The target was 2-amino-4-hydroxy-6-hydroxymethyldihydropteridine pyrophosphokinase from Weeksellaceae.

Target sequence: MSKATLILGSNLGDKIININVAISHIKINIGLILKKTIIHKTIPEGFISTNNFVNLGLIVETHLSPFSLLKEVKHIEEKMGRVYDYESEDRYQDRIIDIDIVYFNNLNFKSNLLIVPHQMHVKSRKFSTKILYELQ

Starting minibinder sequence: MVDVQKLTLKEFYNFLIKQGQEELAKQGEKKFGDSKEAFLKALDKAIQGDADEEEEKLVDYFEKFIESKQ

Structure prediction before any mutation:
């Protein structure tokens, strides 16, 4: 059994429903939720955006490898995003759901698709620092 | 912290031999040599479902190799 830290985000549609639907998929396809933060409402930094984010952190217990975990996270995002997110150009940042892998056990790994620990959440984003502290 | 970036493909090929996978180790060595960059591209391809059968098998054993270091 491995432990993974996930940060979920939504800035499109019914954001709280999207988070809860993603949590349901995680319970079914990834594993047991050991810890869950409160829901955080955040304003996007650095750009003019009309959509606020809702974010939530999880610690999950899983039998998945870090690579199988990434595949499953991408499947959940695609399933939820394919319903609402097509016709967007590369300039759009709005997502029904984002699921980021922040930590996987004590692993340090980097490829083009998988980076753990997640650099932006660990080093740069203020809301992530609050979430990660809350999960401690 | 298990730092996979410090592991070498030479160590991985030796792990494969210890697992009784000498032919797979020869195939991996021929295809990637010591190029971690080339191997990580194959790993990313496997994640996306785009890897060939040999690459899939190598990636499966690479997961076991990482697990053996934990």
């Amino acid at each position: 059994m491995s432990k993974a830290t996930l940060i979920l985000g939504s800035n499109l549609g019914d954001k709280i429903i999207n988070i809860n639907v993603a949590i349901s998929h995680i319970k079914i396809n990834i594993g047991l939720i050991l810890k869950k933060t409160i829901i955080h409402k955040t304003i996007p930094e650095g750009f003019i955006s009309t959509n606020n984010f809702v974010n939530l952190g999880l610690i999950v217990e899983t039998h998945l490898s870090p690579f199988s975990l990434l595949k499953e996270v991408k499947h959940i995002e695609e399933k939820m995003g394919r319903v609402y997110d097509y016709e967007s150009e590369d300039r759009y940042q709005d997502r029904i759901i984002d699921i980021d892998i922040v930590y996987f056990n004590n692993l340090n790994f980097k490829s083009n698709l998988l980076i753990v620990p997640h650099q932006m959440h660990v080093k740069s984003r203020k809301f992530s620092t609050k979430i990660l502290y809350e999960l401690q | 912290m298990v730092d996979v970036q410090k592991l070498t493909l030479k160590e991985f090929y030796n792990f494969l031999i210890k697992q009784g996978q000498e032919e797979l180790a020869k195939q991996g060595e021929k295809k990637f040599g010591d190029s971690k960059e080339a191997f990580l591209k194959a790993l990313d391809k496997a994640i996306q479902g785009d890897a060939d059968e040999e690459e899939e098998k190598l990636v499966d054993y690479f997961e076991k190799f990482i697990e053996s270091k934990q």

All structures and outcomes described here were computed, and none was measured in an assay.

## Variant 1: K36L and Q48L

With K36L and Q48L, the binder was predicted to bind far more strongly than the starting design. Both mutations lay in helix 3. Position 36 had no stable target contact before or after, whereas position 48 rested against target L113 in both designs. Leucine plausibly suited this nonpolar neighbour better than glutamine, although neither mutation was tested alone. Despite some lost contacts at the binder's N-terminus, this variant became the current lead.

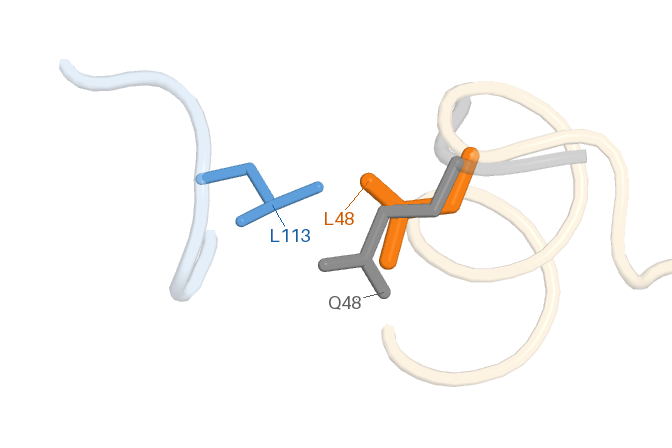
Q48L beside target L113, with the old side chain in gray, the new one in orange and the target in blue. These views use one predicted model apiece and draw its polar contacts as dashes; only those that persist from model to model count as bonds in the text.

## Variant 2: E63G

In the modelled complex, E63G bound far more favorably than the current lead. In helix 4, E63 had hydrogen-bonded to target S65 and lain against F67; glycine only grazed them. Binder V59 and F62 now reached F67, and I47 reached target K74. Removing a long, charged side chain may have let the helix settle around the aromatic ring. The mutation was carried forward.

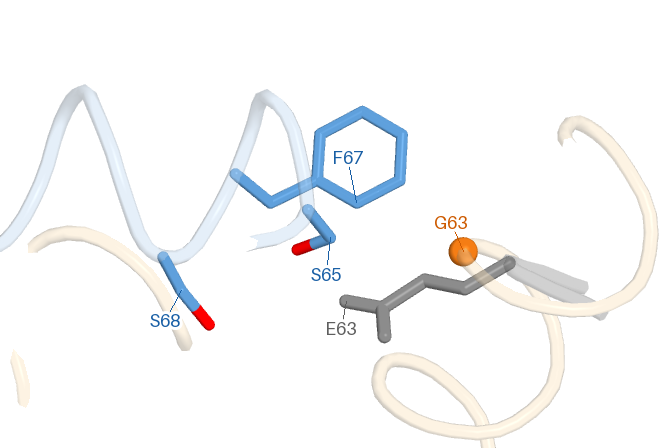
E63G with target S65, F67 and S68.

## Variant 3: A46V

Compared with the current lead, the binder carrying A46V showed a loss of predicted affinity. Alanine and valine at this helix 3 position both made only marginal contact with target K71, so the contacts did not explain the loss. Valine's bulk or lower helix propensity may have contributed.

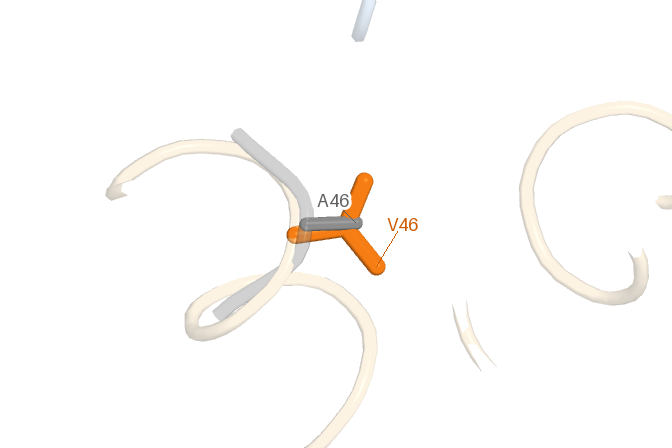
A46V, with no target residue near enough to be drawn.

## Variant 4: V4I

V4I seemed to diminish the computed affinity. Like valine, isoleucine in this N-terminal loop formed a backbone hydrogen bond with target N108 and lay against F109, but neighbouring binder D3 lost its contact with N108. The larger side chain may have disturbed the loop's fit, and valine was retained.

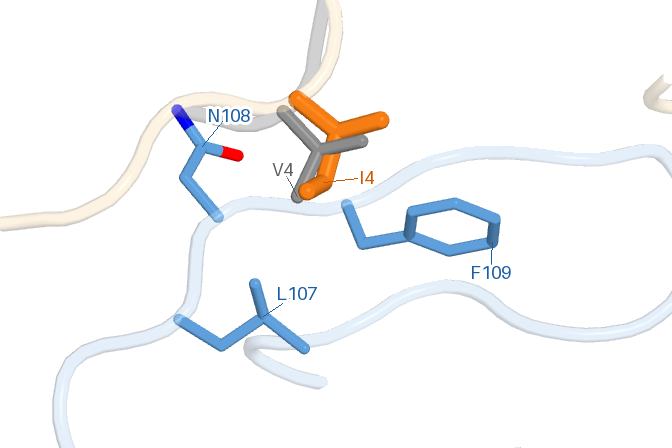
V4I with target L107, N108 and F109.

## Variant 5: V59A and E67K

The predicted effect of V59A with E67K was a large reduction in binding relative to the current lead. Shortening V59 in helix 4 nearly removed its contact with target F67. Binder position 67 stayed peripheral, brushing target M1 and, as lysine, S2 as well. Poorer coverage of the aromatic ring was a plausible cause, but could not be separated from the charge reversal.

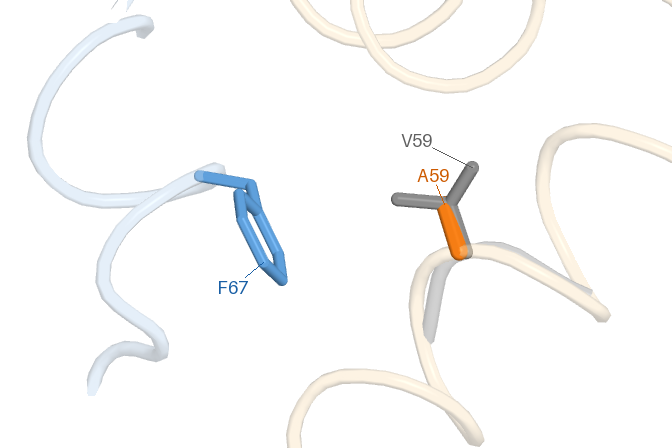
V59A beside target F67.

## Variant 6: L43N

The modelled affinity with L43N trailed far behind that of the current lead. From helix 3, leucine had bridged target F67 and F109, whereas asparagine reached only F67. Contacts from binder I47 to target K74 and from V59 to F67 also disappeared. A polar amide was probably a poor partner for these hydrophobic rings.

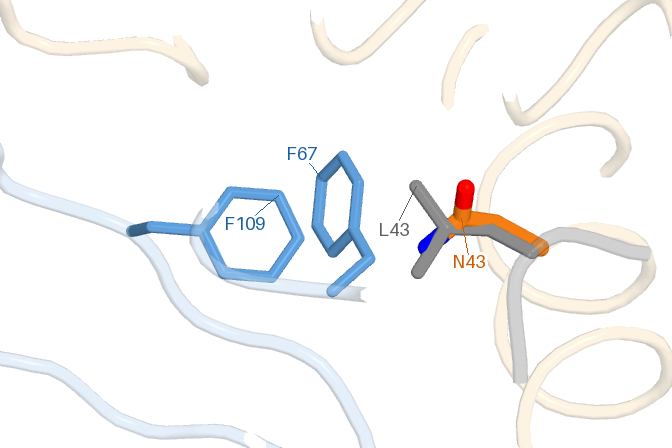
L43N with target F67 and F109.

## Variant 7: Q5N and G63E

Given Q5N and G63E, the binder was expected to bind much less strongly. In the N-terminal loop, N5 kept the hydrogen bond to the backbone of target K110 and also packed against that residue. The restored E63 regained its bond to target S65, but the contacts that binder I47, V59 and F62 had acquired in variant 2 vanished. This reversal implicated glutamate, although Q5N may have contributed.

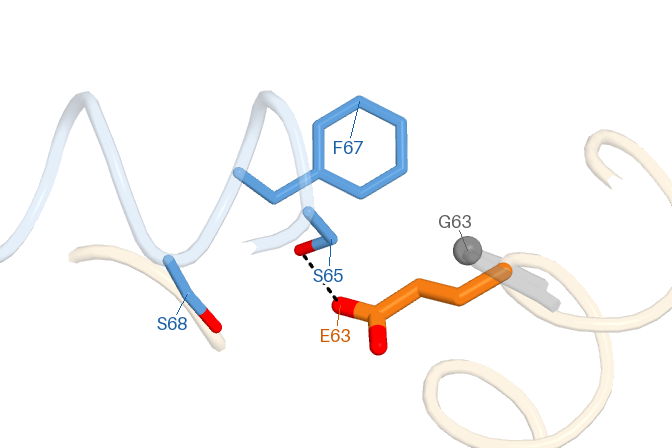
G63E with target S65, F67 and S68.

## Variant 8: Y61F

In the computed complex, Y61F bound about as favorably as the current lead. Neither aromatic residue at this helix 4 position engaged the target consistently, so the hydroxyl appeared dispensable. The mutation was not adopted.

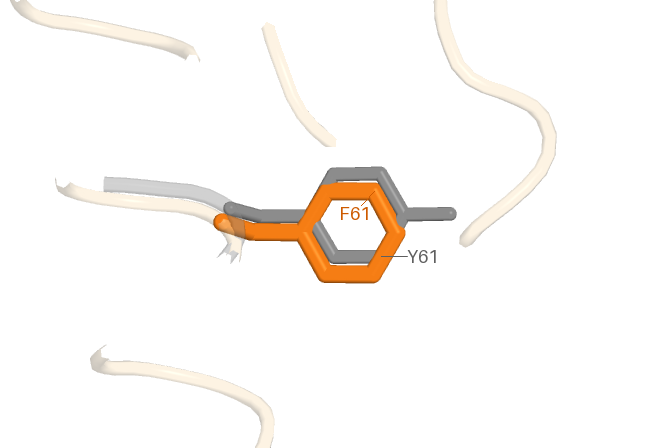
Y61F, with no target residue within drawing range.

## Variant 9: G63S

Relative to the current lead, the binder carrying G63S showed essentially no change in predicted affinity. Serine packed against target F67, while binder I47, V59 and Q70 lost contact with target K74, F67 and N105, respectively. Those contacts therefore did not seem essential. Position 63 appeared to accept a small, uncharged residue, and glycine stayed in the lead.

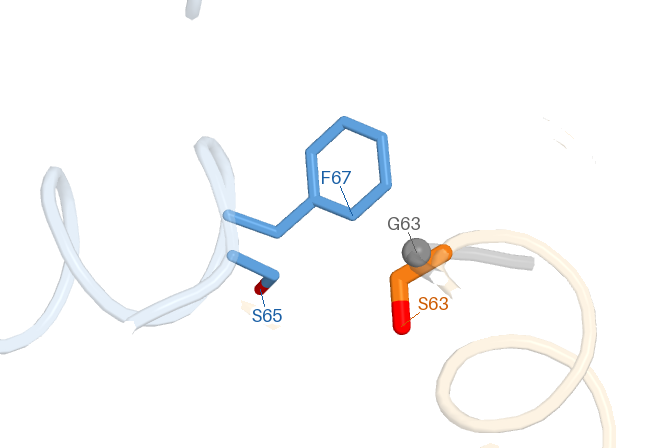
G63S with target S65 and F67.

## Variant 10: V4Y

V4Y appeared to weaken the modelled binding. Tyrosine gave up valine's backbone bond to target N108 and its contact with F109, lying instead against K110 and S111. The binder shifted, and its V2 lost the backbone bond to target N106. New hydrogen bonds from binder D44 and D60 did not compensate. The ring was probably too large for the site that valine had filled.

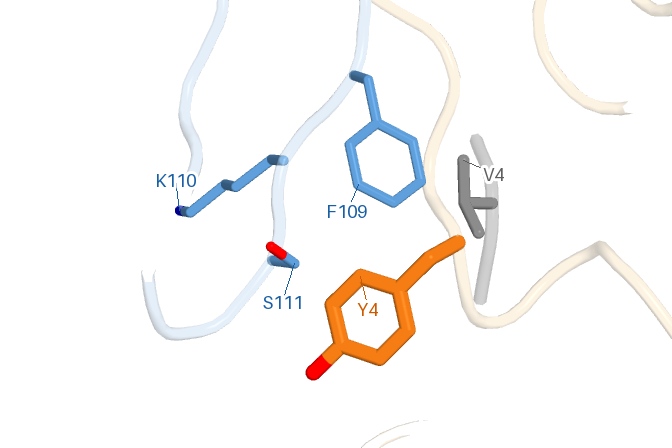
V4Y with target F109, K110 and S111, the old binder superimposed on the new pose.

## Variant 11: V59I

The computed effect of V59I was weaker binding than in the current lead. Both residues packed against target F67, so the contacts offered no clear explanation. The space beside the ring may have suited valine's size more closely.

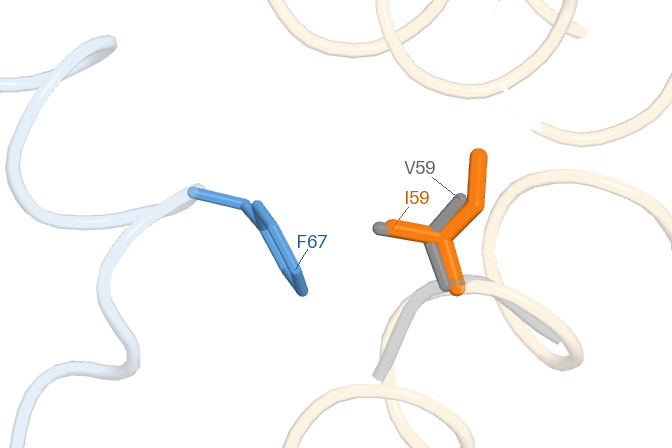
V59I beside target F67.

## Variant 12: I66M

The predicted affinity with I66M fell far short of that of the current lead. Near the end of helix 4, isoleucine had contacted target F67 and L107. Methionine kept these partners and added P66 and F109, while binder D44 gained a hydrogen bond to the backbone of target L113. The broader contacts did not account for the loss, although a long, flexible side chain may have fitted less snugly than a compact, branched one.

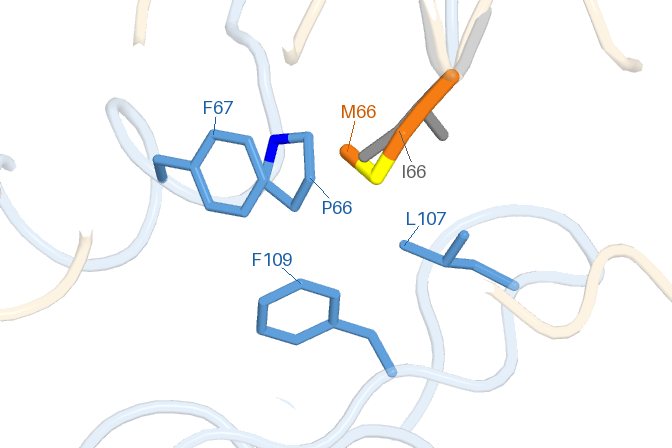
I66M with target P66, F67, L107 and F109.

## Variant 13: A46I

With A46I, the binder was predicted to bind far less strongly. Isoleucine, like alanine, scarcely reached target K71, again leaving no explanation in the contacts. Together with A46V, the result suggested that β-branched bulk was poorly tolerated here in helix 3, with the larger residue costing more.

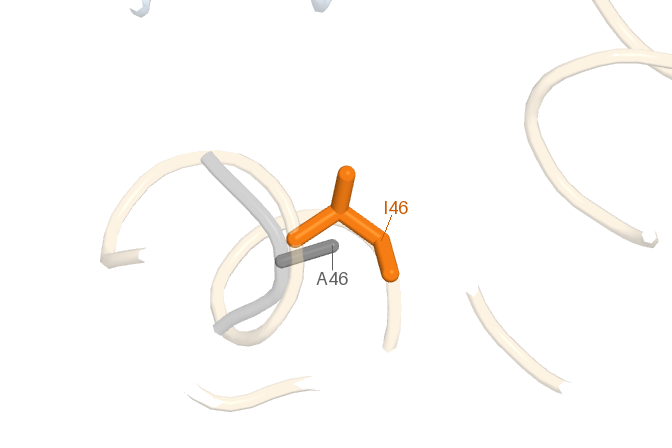
A46I, with no target residue close enough to appear.

## Variant 14: V4D and L43M

In the modelled complex, the variant combining V4D and L43M bound much less favorably than the current lead. M43 still bridged target F67 and F109, but D4 made no lasting contact. The binder shifted, and its V2 lost hold of target N106 and L107, much as with V4Y. A charge in place of the valine beside F109 was the likelier cause, although methionine was never tested alone at position 43.

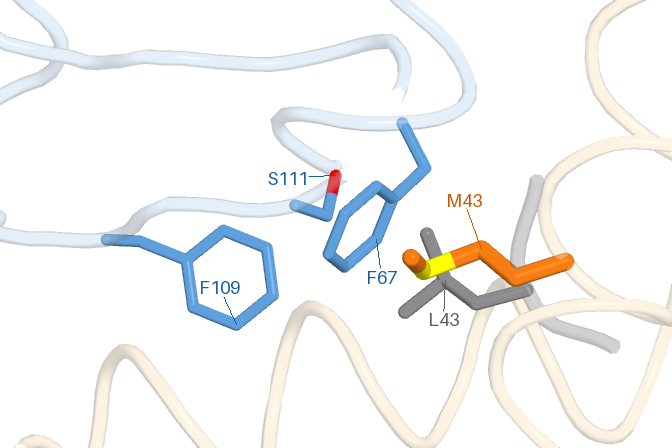
L43M with target F67, F109 and S111.

## Variant 15: L43I

Against the current lead, the binder carrying L43I showed a gain in predicted affinity. Isoleucine preserved the contacts with target F67 and F109, and binder I66 additionally reached target P66. Since the two side chains are similar in size and hydrophobicity, the gain probably reflected a better shape match to the rings. This variant became the current lead.

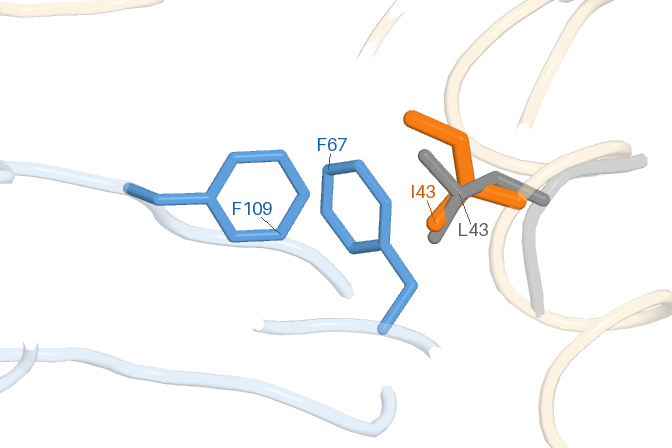
L43I with target F67 and F109.

## Variant 16: I47K

I47K seemed to reduce the computed affinity sharply. From helix 3, isoleucine had packed against target F67, L70, K74 and L113, whereas the lysine variant could not be placed reliably on the target. A positive charge was probably ill suited to this largely nonpolar patch bordered by target K71 and K74. Isoleucine was retained.

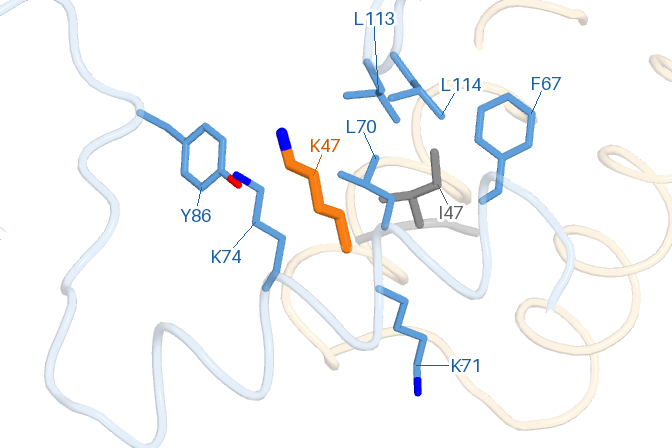
I47K with target residues including F67, L70, K71, K74 and L113.

## The final design and the target's preferences

The best design overall was variant 15, which carried K36L, L43I, Q48L and E63G. It was predicted to bind far more strongly than the starting design, through a confidently modelled interface.

Final sequence: MVDVQKLTLKEFYNFLIKQGQEELAKQGEKKFGDSLEAFLKAIDKAILGDADEEEEKLVDYFGKFIESKQ

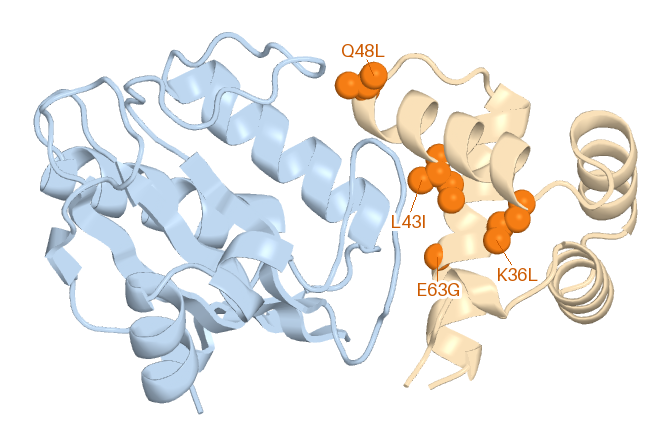
The final complex, with the target in pale blue, the binder in pale orange and the side chains that differ from the start as orange spheres.

The predictions favored compact hydrophobic side chains over the patch formed by target F67, L70, F109 and L113. Binder I43, I47, V59, F62 and I66 surrounded F67, while V4, L40 and I43 covered F109. Isoleucine was the preferred residue among those tried at positions 43, 47 and 66, as was valine at 59. Leucine at 48, against target L113, was favored in combination with K36L.

Polar contacts bordered this patch. The binder's N-terminal loop formed backbone hydrogen bonds with target N106 and N108 and fared best with valine at position 4, while binder D44 bonded to target S111 and the backbone of N112. Small residues were preferred at two further positions: glycine or serine at 63, and alanine at 46.

The predictions disfavored asparagine at 43, lysine at 47, glutamate at 63, and larger or longer replacements at 4, 46, 59 and 66. Neither an extra hydrogen bond nor a wider set of contacts ensured a predicted gain, and a close nonpolar fit around the target's F67 and F109 appeared to matter more.